Shaping a nanobody against Bacillus single-stranded DNA-binding protein

The surface this nanobody covers on Bacillus single-stranded DNA-binding protein is made largely of beta strands, where hydrophobic side chains lie among polar ones. The starting design reaches it with all three CDR loops and part of its framework.

Target sequence: MSNASNIFMLTGHTGKKLTKVIQGEKTFVYVSLAVKRNFKNSMGEYETDWVNLVAYNKVADYLDGLEAGSLLSVLGYISSFKKIKDNQVTQDQSLVIEQFNILNRKGAKS

Starting nanobody: QVQLVETGGGLVQAGGSLRLSCVASGGTFSPNFMGWFRQAPGKERDFVAGILINTGSTYYQDSVKGRFTISRDNAKNTVYLQMNSLKPEDTAVYYCKAIAFPRYGPGEPNEVWGRGTLVTVSS

Folding the sequences together gives this model.
Amino acid sequence: MSNASNIFMLTGHTGKKLTKVIQGEKTFVYVSLAVKRNFKNSMGEYETDWVNLVAYNKVADYLDGLEAGSLLSVLGYISSFKKIKDNQVTQDQSLVIEQFNILNRKGAKS
Amino acid sequence: QVQLVETGGGLVQAGGSLRLSCVASGGTFSPNFMGWFRQAPGKERDFVAGILINTGSTYYQDSVKGRFTISRDNAKNTVYLQMNSLKPEDTAVYYCKAIAFPRYGPGEPNEVWGRGTLVTVSS
């Protein structure tokens, strides 16, 4: 759960159509978000950060079907988890969406 | 609580310019995003332009890119839409929208709409 010590806020365009995944009783959506940097590089161009996020359950249900190129604003928290691969433990991170607003729905109908 | 008021609409000839203003008032309001949407008769409300309040990053619908400019004055809780090279197809009611994430954790952000201001572009 997000709080003053663990929070992110991002706005950007979706990279792919959001498609819900059902695994047992769990529902989730992976979100790829193109976030424009607020400064120019040495070539005078704005670079893009591609950020991977996840939504669960009710939030995933609401985001399901959102088309690629949609403008989305999100708030959430960063969680960590351990992976074991080839007898090595590594740390990975998840950006979990808790709140959102669809600012511009690509191909959207009212 | 919070209210958004749009001003600056009116009748203008094609090729002309208008400047819309959206003032936020009432209570404590700290939006993350403010933007402009428009609705032509018989059409759905479409995104026009938006601005992130904290970074100043801007976003534009393709059809207005290069002609419209969104800007902000945080001291006055105001965003502006400078509309240049207006075309008859820009005729619509223009609405201001603001979004704030009022608290941590699960929930929904605050979303506020203005009442709209009519822009008519004659040929």

All structures and changes in binding described here come from computation, not experiment. Residues are numbered sequentially along each chain, without an antibody numbering scheme. Each step makes substitutions in the baseline, the best nanobody so far, and they are carried forward only when the variant becomes the new baseline.

Problem: L52 in the binder's CDR2 rests against target T11. What does L52->F do?

Solution: Computed binding goes down sharply, and the variant cannot be placed reliably on the target. A rigid aromatic ring may be too bulky for the space leucine fills against this strand.

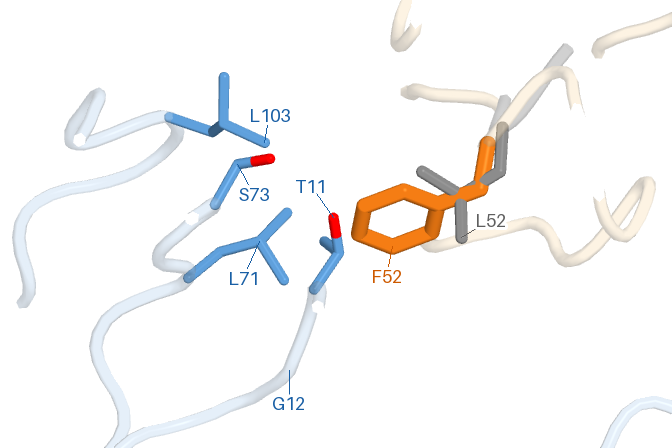
L52->F on the baseline pose, with the old side chain gray, the new one orange, and target T11, L71, S73 and L103 blue. Each close-up shows one of several predicted models, with close polar atoms joined by dashes; the discussion ignores those that don't recur across predictions.

Problem: Binder L52 touches target T11, binder T58 makes a backbone hydrogen bond with target K36, and I99 in CDR3 lies against target N101 and L103. How does L52->M/T58->I/I99->R fare?

Solution: Predicted affinity decreases greatly, with no dependable bound structure. Putting charged arginine beside target L103 is a plausible cost, but the effects of the three substitutions cannot be separated.

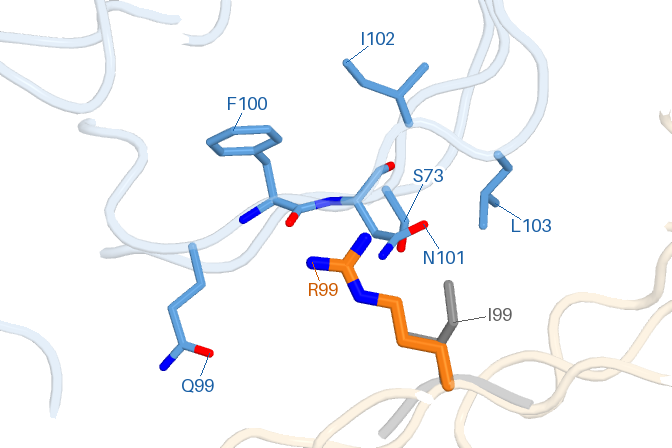
I99->R on the baseline pose, near target N101, I102 and L103.

Problem: Y104 in CDR3 contacts S2, N3, A4 and I7 at the target's N-terminus. What follows from Y104->D?

Solution: The substitution is predicted to be deleterious. Aspartate finds no lasting partner, and hydrogen bonds from binder K97, R103 and G105 to target N101, Q99 and S2, respectively, disappear, although binder F101 gains contact with target F100. Tyrosine may help hold this version of the loop in place.

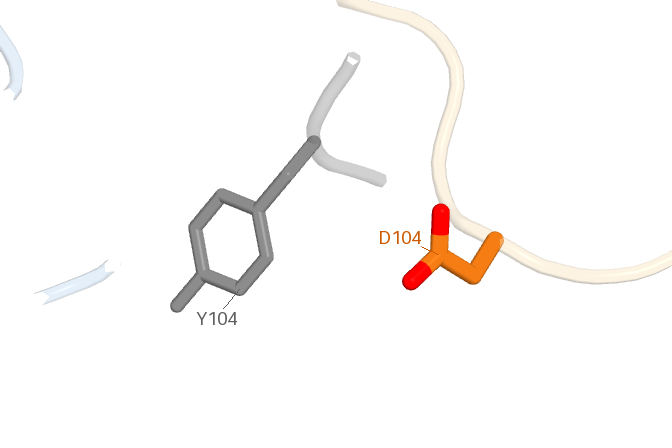
Y104->D, with the old binder laid onto the new pose and no target residue close enough to draw.

Problem: K97, at the base of CDR3, hydrogen-bonds to target N101. What is the effect of K97->N?

Solution: Computed binding goes down steeply, and no convincing complex emerges. Asparagine can also form hydrogen bonds, but it probably lacks the reach to replace lysine here.

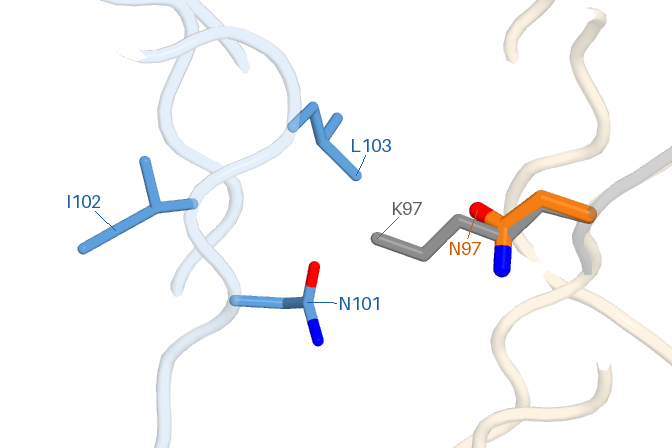
K97->N on the baseline pose, beside target N101, I102 and L103.

Problem: Binder Y59 in CDR2 lies against target H13 and L71, while binder T55 and E108 only graze target N38 and Q99, respectively. What happens with T55->E/Y59->L/E108->D?

Solution: The combination is predicted to be strongly deleterious, leaving the binding orientation uncertain. Leucine may fail to cover H13 and L71 as the broad tyrosine ring does, though either acidic substitution could also contribute.

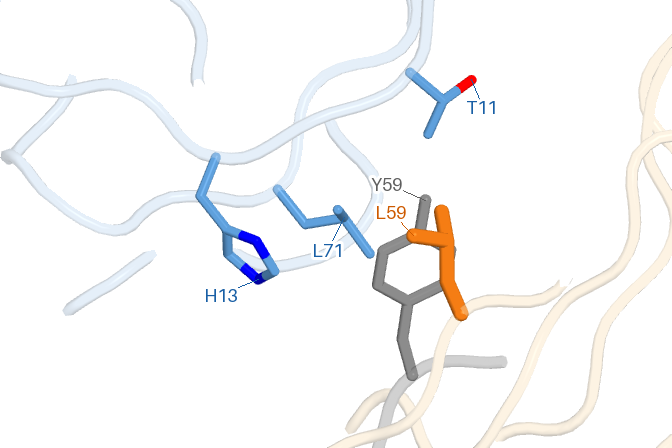
Y59->L beside target T11, H13 and L71.

Problem: G107 in CDR3 brushes target E98 and Q99. How does G107->S compare?

Solution: Predicted affinity decreases. S107 makes a backbone hydrogen bond with target Q99, and binder F101 reaches target F100. However, binder R103 loses its backbone bond with Q99, and binder P109 leaves F100. The new hydrogen bond seems to come at the expense of existing interactions.

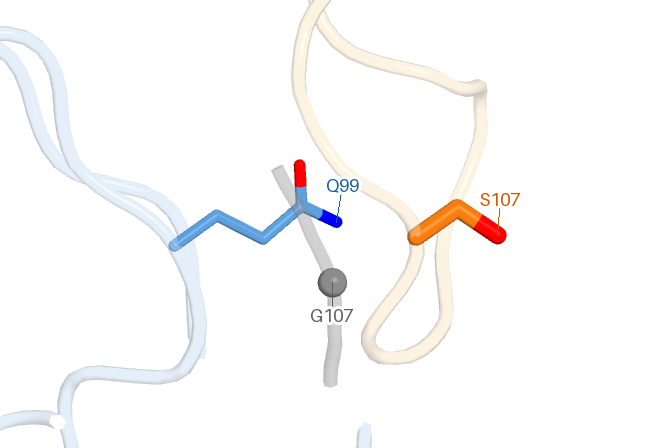
G107->S next to target Q99.

Problem: Y104->F removes only the hydroxyl from the binder tyrosine that meets target S2, N3, A4 and I7. What is the result?

Solution: Computed binding goes down. Phenylalanine keeps no consistent contact with the target, although binder F101 again picks up target F100. The ring alone appears insufficient to hold the target's N-terminal segment, perhaps because the hydroxyl suits its polar residues.

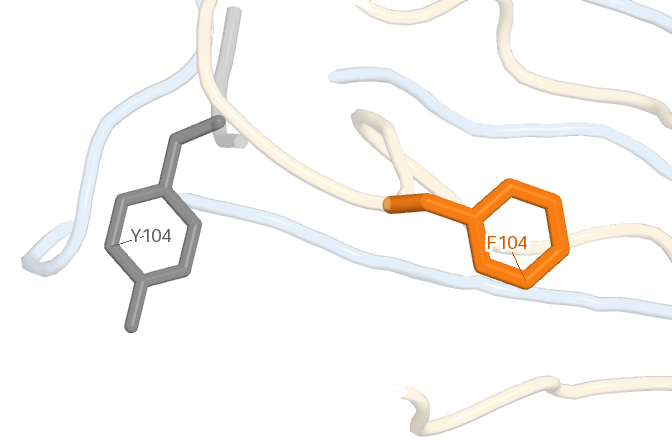
Y104->F, with the old binder laid onto the new pose and no target residue within drawing range.

Problem: F101 in CDR3 sits among M9, S73, V74, L75 and Q99 on the target's strands. What comes of F101->R?

Solution: Predicted affinity decreases by a wide margin, and the variant has no trustworthy position on the target. The phenyl ring covers a largely hydrophobic patch, where arginine's charge would probably be shielded from water with little to compensate.

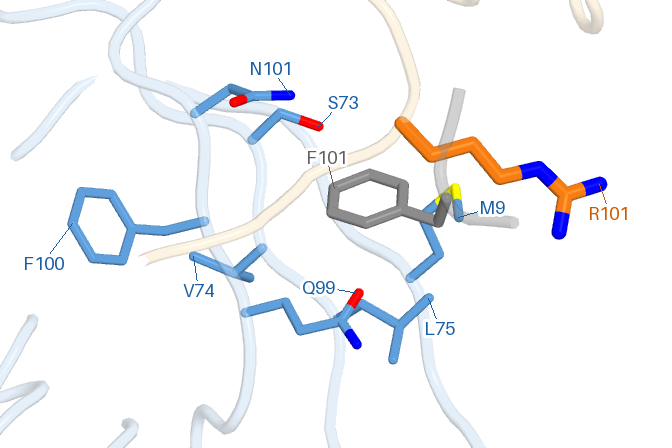
F101->R among target M9, S73, V74, L75 and Q99.

Problem: In CDR3, Y104 contacts the target's N-terminus, G107 skims target E98 and Q99, and N110 has no regular target partner. What does Y104->G/G107->P/N110->P do?

Solution: Predicted affinity increases, and this variant becomes the baseline. Binder P107 nestles against V59 and Y62 on a target helix and forms a backbone-to-backbone hydrogen bond with target F100. G104 only grazes target Q99, and P110 still has no partner. Binder F101 and E108 gain contact with F100, and binder P102 gains a backbone bond with Q99, while R103 and G105 lose their backbone bonds to the target.

Flexible glycine and rigid prolines may together reshape the loop to meet the strand and helix, making the tyrosine dispensable. No single substitution can be given the credit.

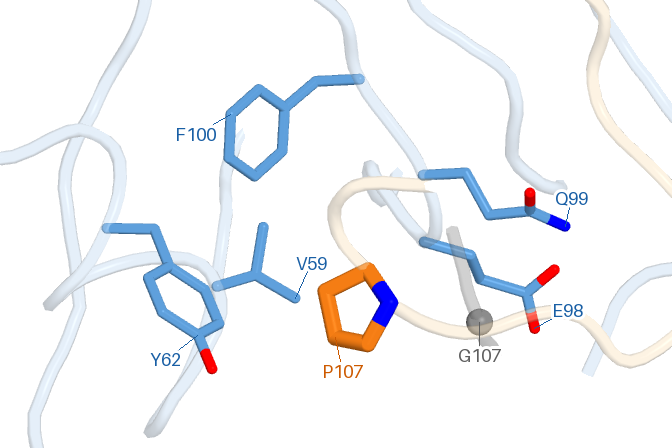
G107->P beside target V59, Y62, E98, Q99 and F100.

Problem: In the new baseline, binder F101 touches target F100 as well as M9, S73, V74, L75 and Q99. How does F101->Q fare?

Solution: This change is predicted to be highly deleterious, and no reliable complex is found. Glutamine is uncharged, so charge alone is unlikely to explain the earlier arginine result. Both substitutions replace a flat, hydrophobic ring with a flexible chain ending in a polar group, which suggests that the patch favors the ring's shape and nonpolar surface.

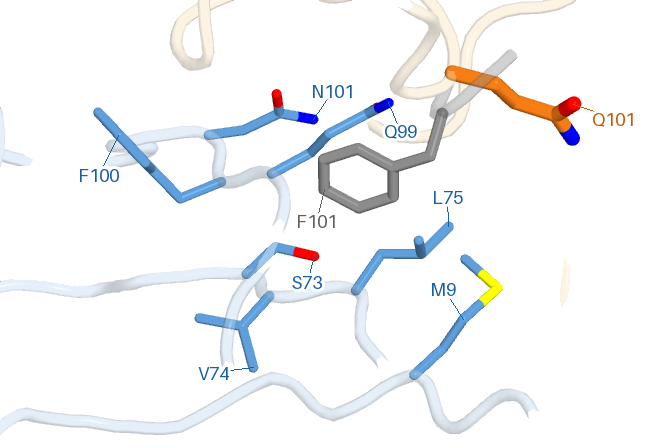
F101->Q among target M9, S73, V74, L75, Q99 and F100.

Problem: E111, near the end of CDR3, hydrogen-bonds to target N101 in the baseline. What is the effect of E111->D?

Solution: Computed binding goes up, and D111 joins the baseline. Aspartate keeps both the negative charge and the hydrogen bond to N101, using a side chain one carbon shorter. Binder F101 now also touches target N101, and binder P106 gains a backbone hydrogen bond with target Q99. The shorter link may let the loop settle more closely along the strand.

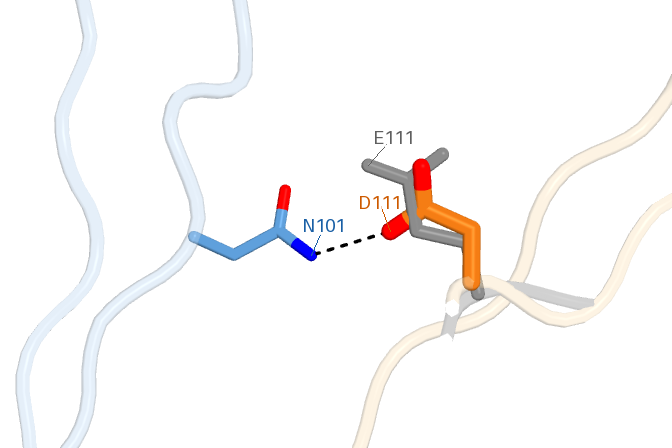
E111->D next to target N101.

Problem: Binder L52 rests on target T11, binder F101 covers target S73 to L75 and Q99 to N101, and binder P102 makes a backbone hydrogen bond with target Q99. What happens with L52->F/F101->M/P102->Q?

Solution: Predicted affinity decreases markedly, and the bound arrangement becomes uncertain. L52->F alone is already very unfavorable in the starting design, so it could account for the loss. Exchanging the ring at 101 for flexible methionine, or removing proline's restraint on the backbone at 102, might add to it, but neither is tested separately.

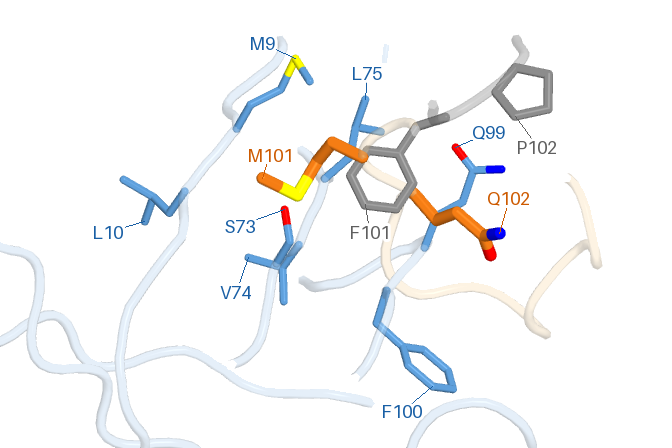
F101->M/P102->Q on the baseline pose, near target M9, S73, V74, L75, Q99 and F100.

Problem: Binder P107 lies against target V59 and Y62, and its backbone hydrogen-bonds to that of target F100. What follows from P107->V?

Solution: Computed binding goes down. Valine keeps all of these interactions and adds packing against target F100, so the contacts do not explain the loss. One possibility is that proline holds the loop in a suitable shape before binding, whereas valine leaves it more freedom to give up.

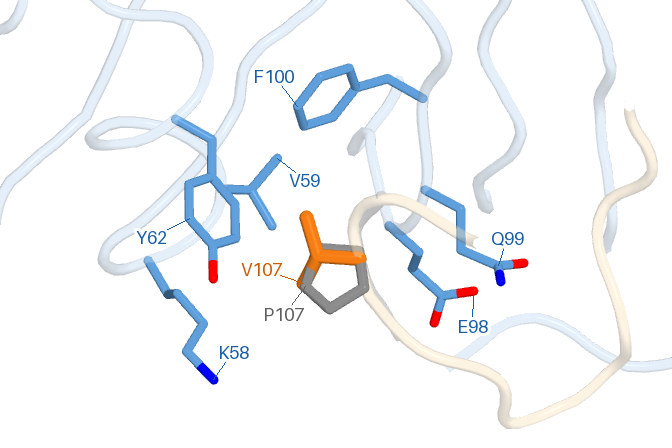
P107->V beside target K58, V59, Y62 and F100.

Problem: Binder K97 still hydrogen-bonds to target N101, a partner it shares with binder D111. How does K97->R compare?

Solution: Arginine is predicted to be deleterious here. It bonds to the backbone of target I102 instead, while binder D111 loses its hydrogen bond to target N101 and binder F101 loses contact with that residue. Together with the asparagine result, this suggests that lysine has the length and tip geometry suited to N101, and that keeping the positive charge is not enough.

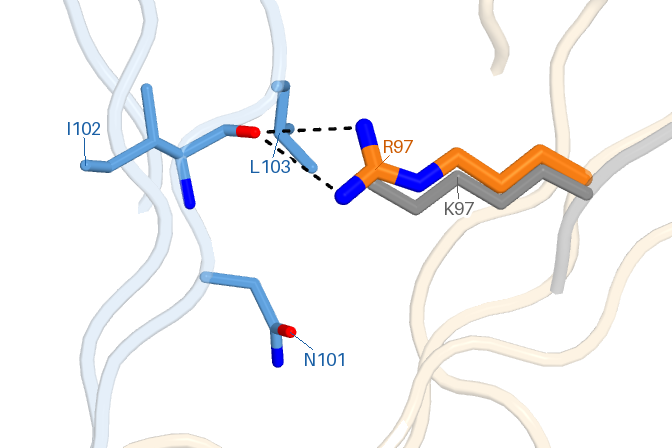
K97->R beside target N101, I102 and L103.

Problem: N32 in the binder's CDR1 leans on target M9. What does N32->V do?

Solution: The substitution is predicted to be roughly neutral, and the baseline keeps asparagine. Valine also rests against M9. Since polar and hydrophobic side chains of similar size perform about equally, this contact probably does not depend on the amide group.

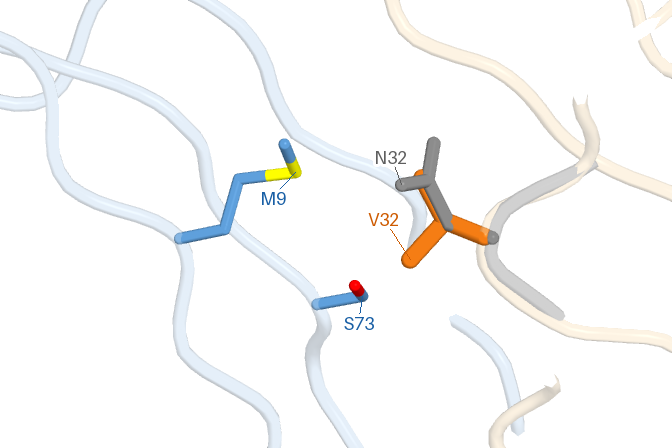
N32->V near target M9 and S73.

Problem: In the current baseline, G105 in CDR3 once more makes a backbone hydrogen bond with target Q99. What is the result of G105->S?

Solution: Predicted affinity decreases. Serine only skims Q99, without the hydrogen bond, and binder F101 loses its contact with target N101. Glycine can adopt backbone angles that are costly for other residues, so even a small side chain may disturb this turn.

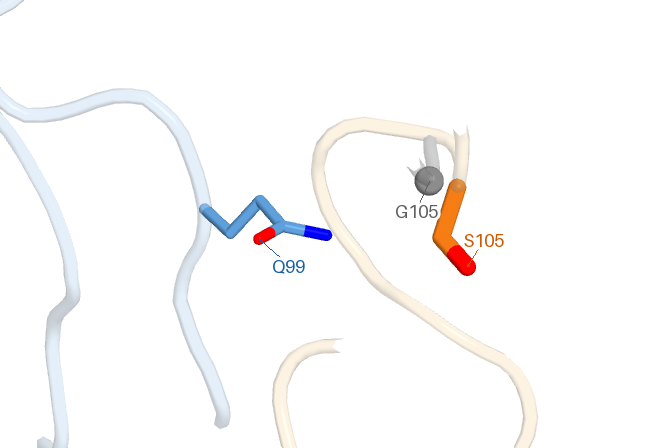
G105->S next to target Q99.

The best design overall carries Y104->G/G107->P/N110->P/E111->D, all in CDR3. Its computed binding is far better than that of the starting nanobody, and its interface is predicted with moderate confidence.

Final nanobody: QVQLVETGGGLVQAGGSLRLSCVASGGTFSPNFMGWFRQAPGKERDFVAGILINTGSTYYQDSVKGRFTISRDNAKNTVYLQMNSLKPEDTAVYYCKAIAFPRGGPPEPPDVWGRGTLVTVSS

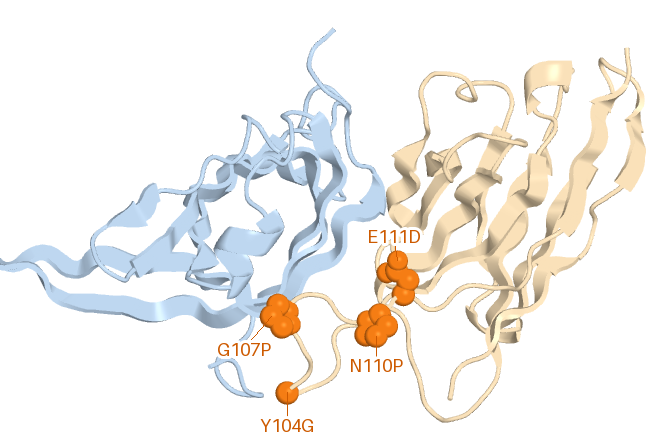
The final complex, with the target pale blue, the binder pale orange, and the side chains that differ from the start shown as orange spheres.

The predictions favor a binder whose CDR3 follows the target strand from Q99 to L103. At its center is phenylalanine at binder position 101, covering the patch around target V74 and L75. Target N101 is best served by lysine at binder position 97 and aspartate at 111. The favored loop has glycine at 105, whose backbone joins those of P102 and P106 in bonding to target Q99, and proline at 107 against target V59 and Y62. Binder G104 and P110 belong to this arrangement, though their separate contributions are unknown.

Around that center, the modelled interface uses aromatic and aliphatic side chains: binder F33, F37 and I99 on target L103, binder F47 and Y59 on target L71, and binder L52 on target T11. Binder position 32 accepts either asparagine or valine. The predictions argue against polar or charged replacements at binder position 101, a bulky ring at 52, a shorter or longer side chain at 97, serine at 105 and valine at 107. An added contact is not enough on its own, and should be weighed against what the rest of the loop gives up.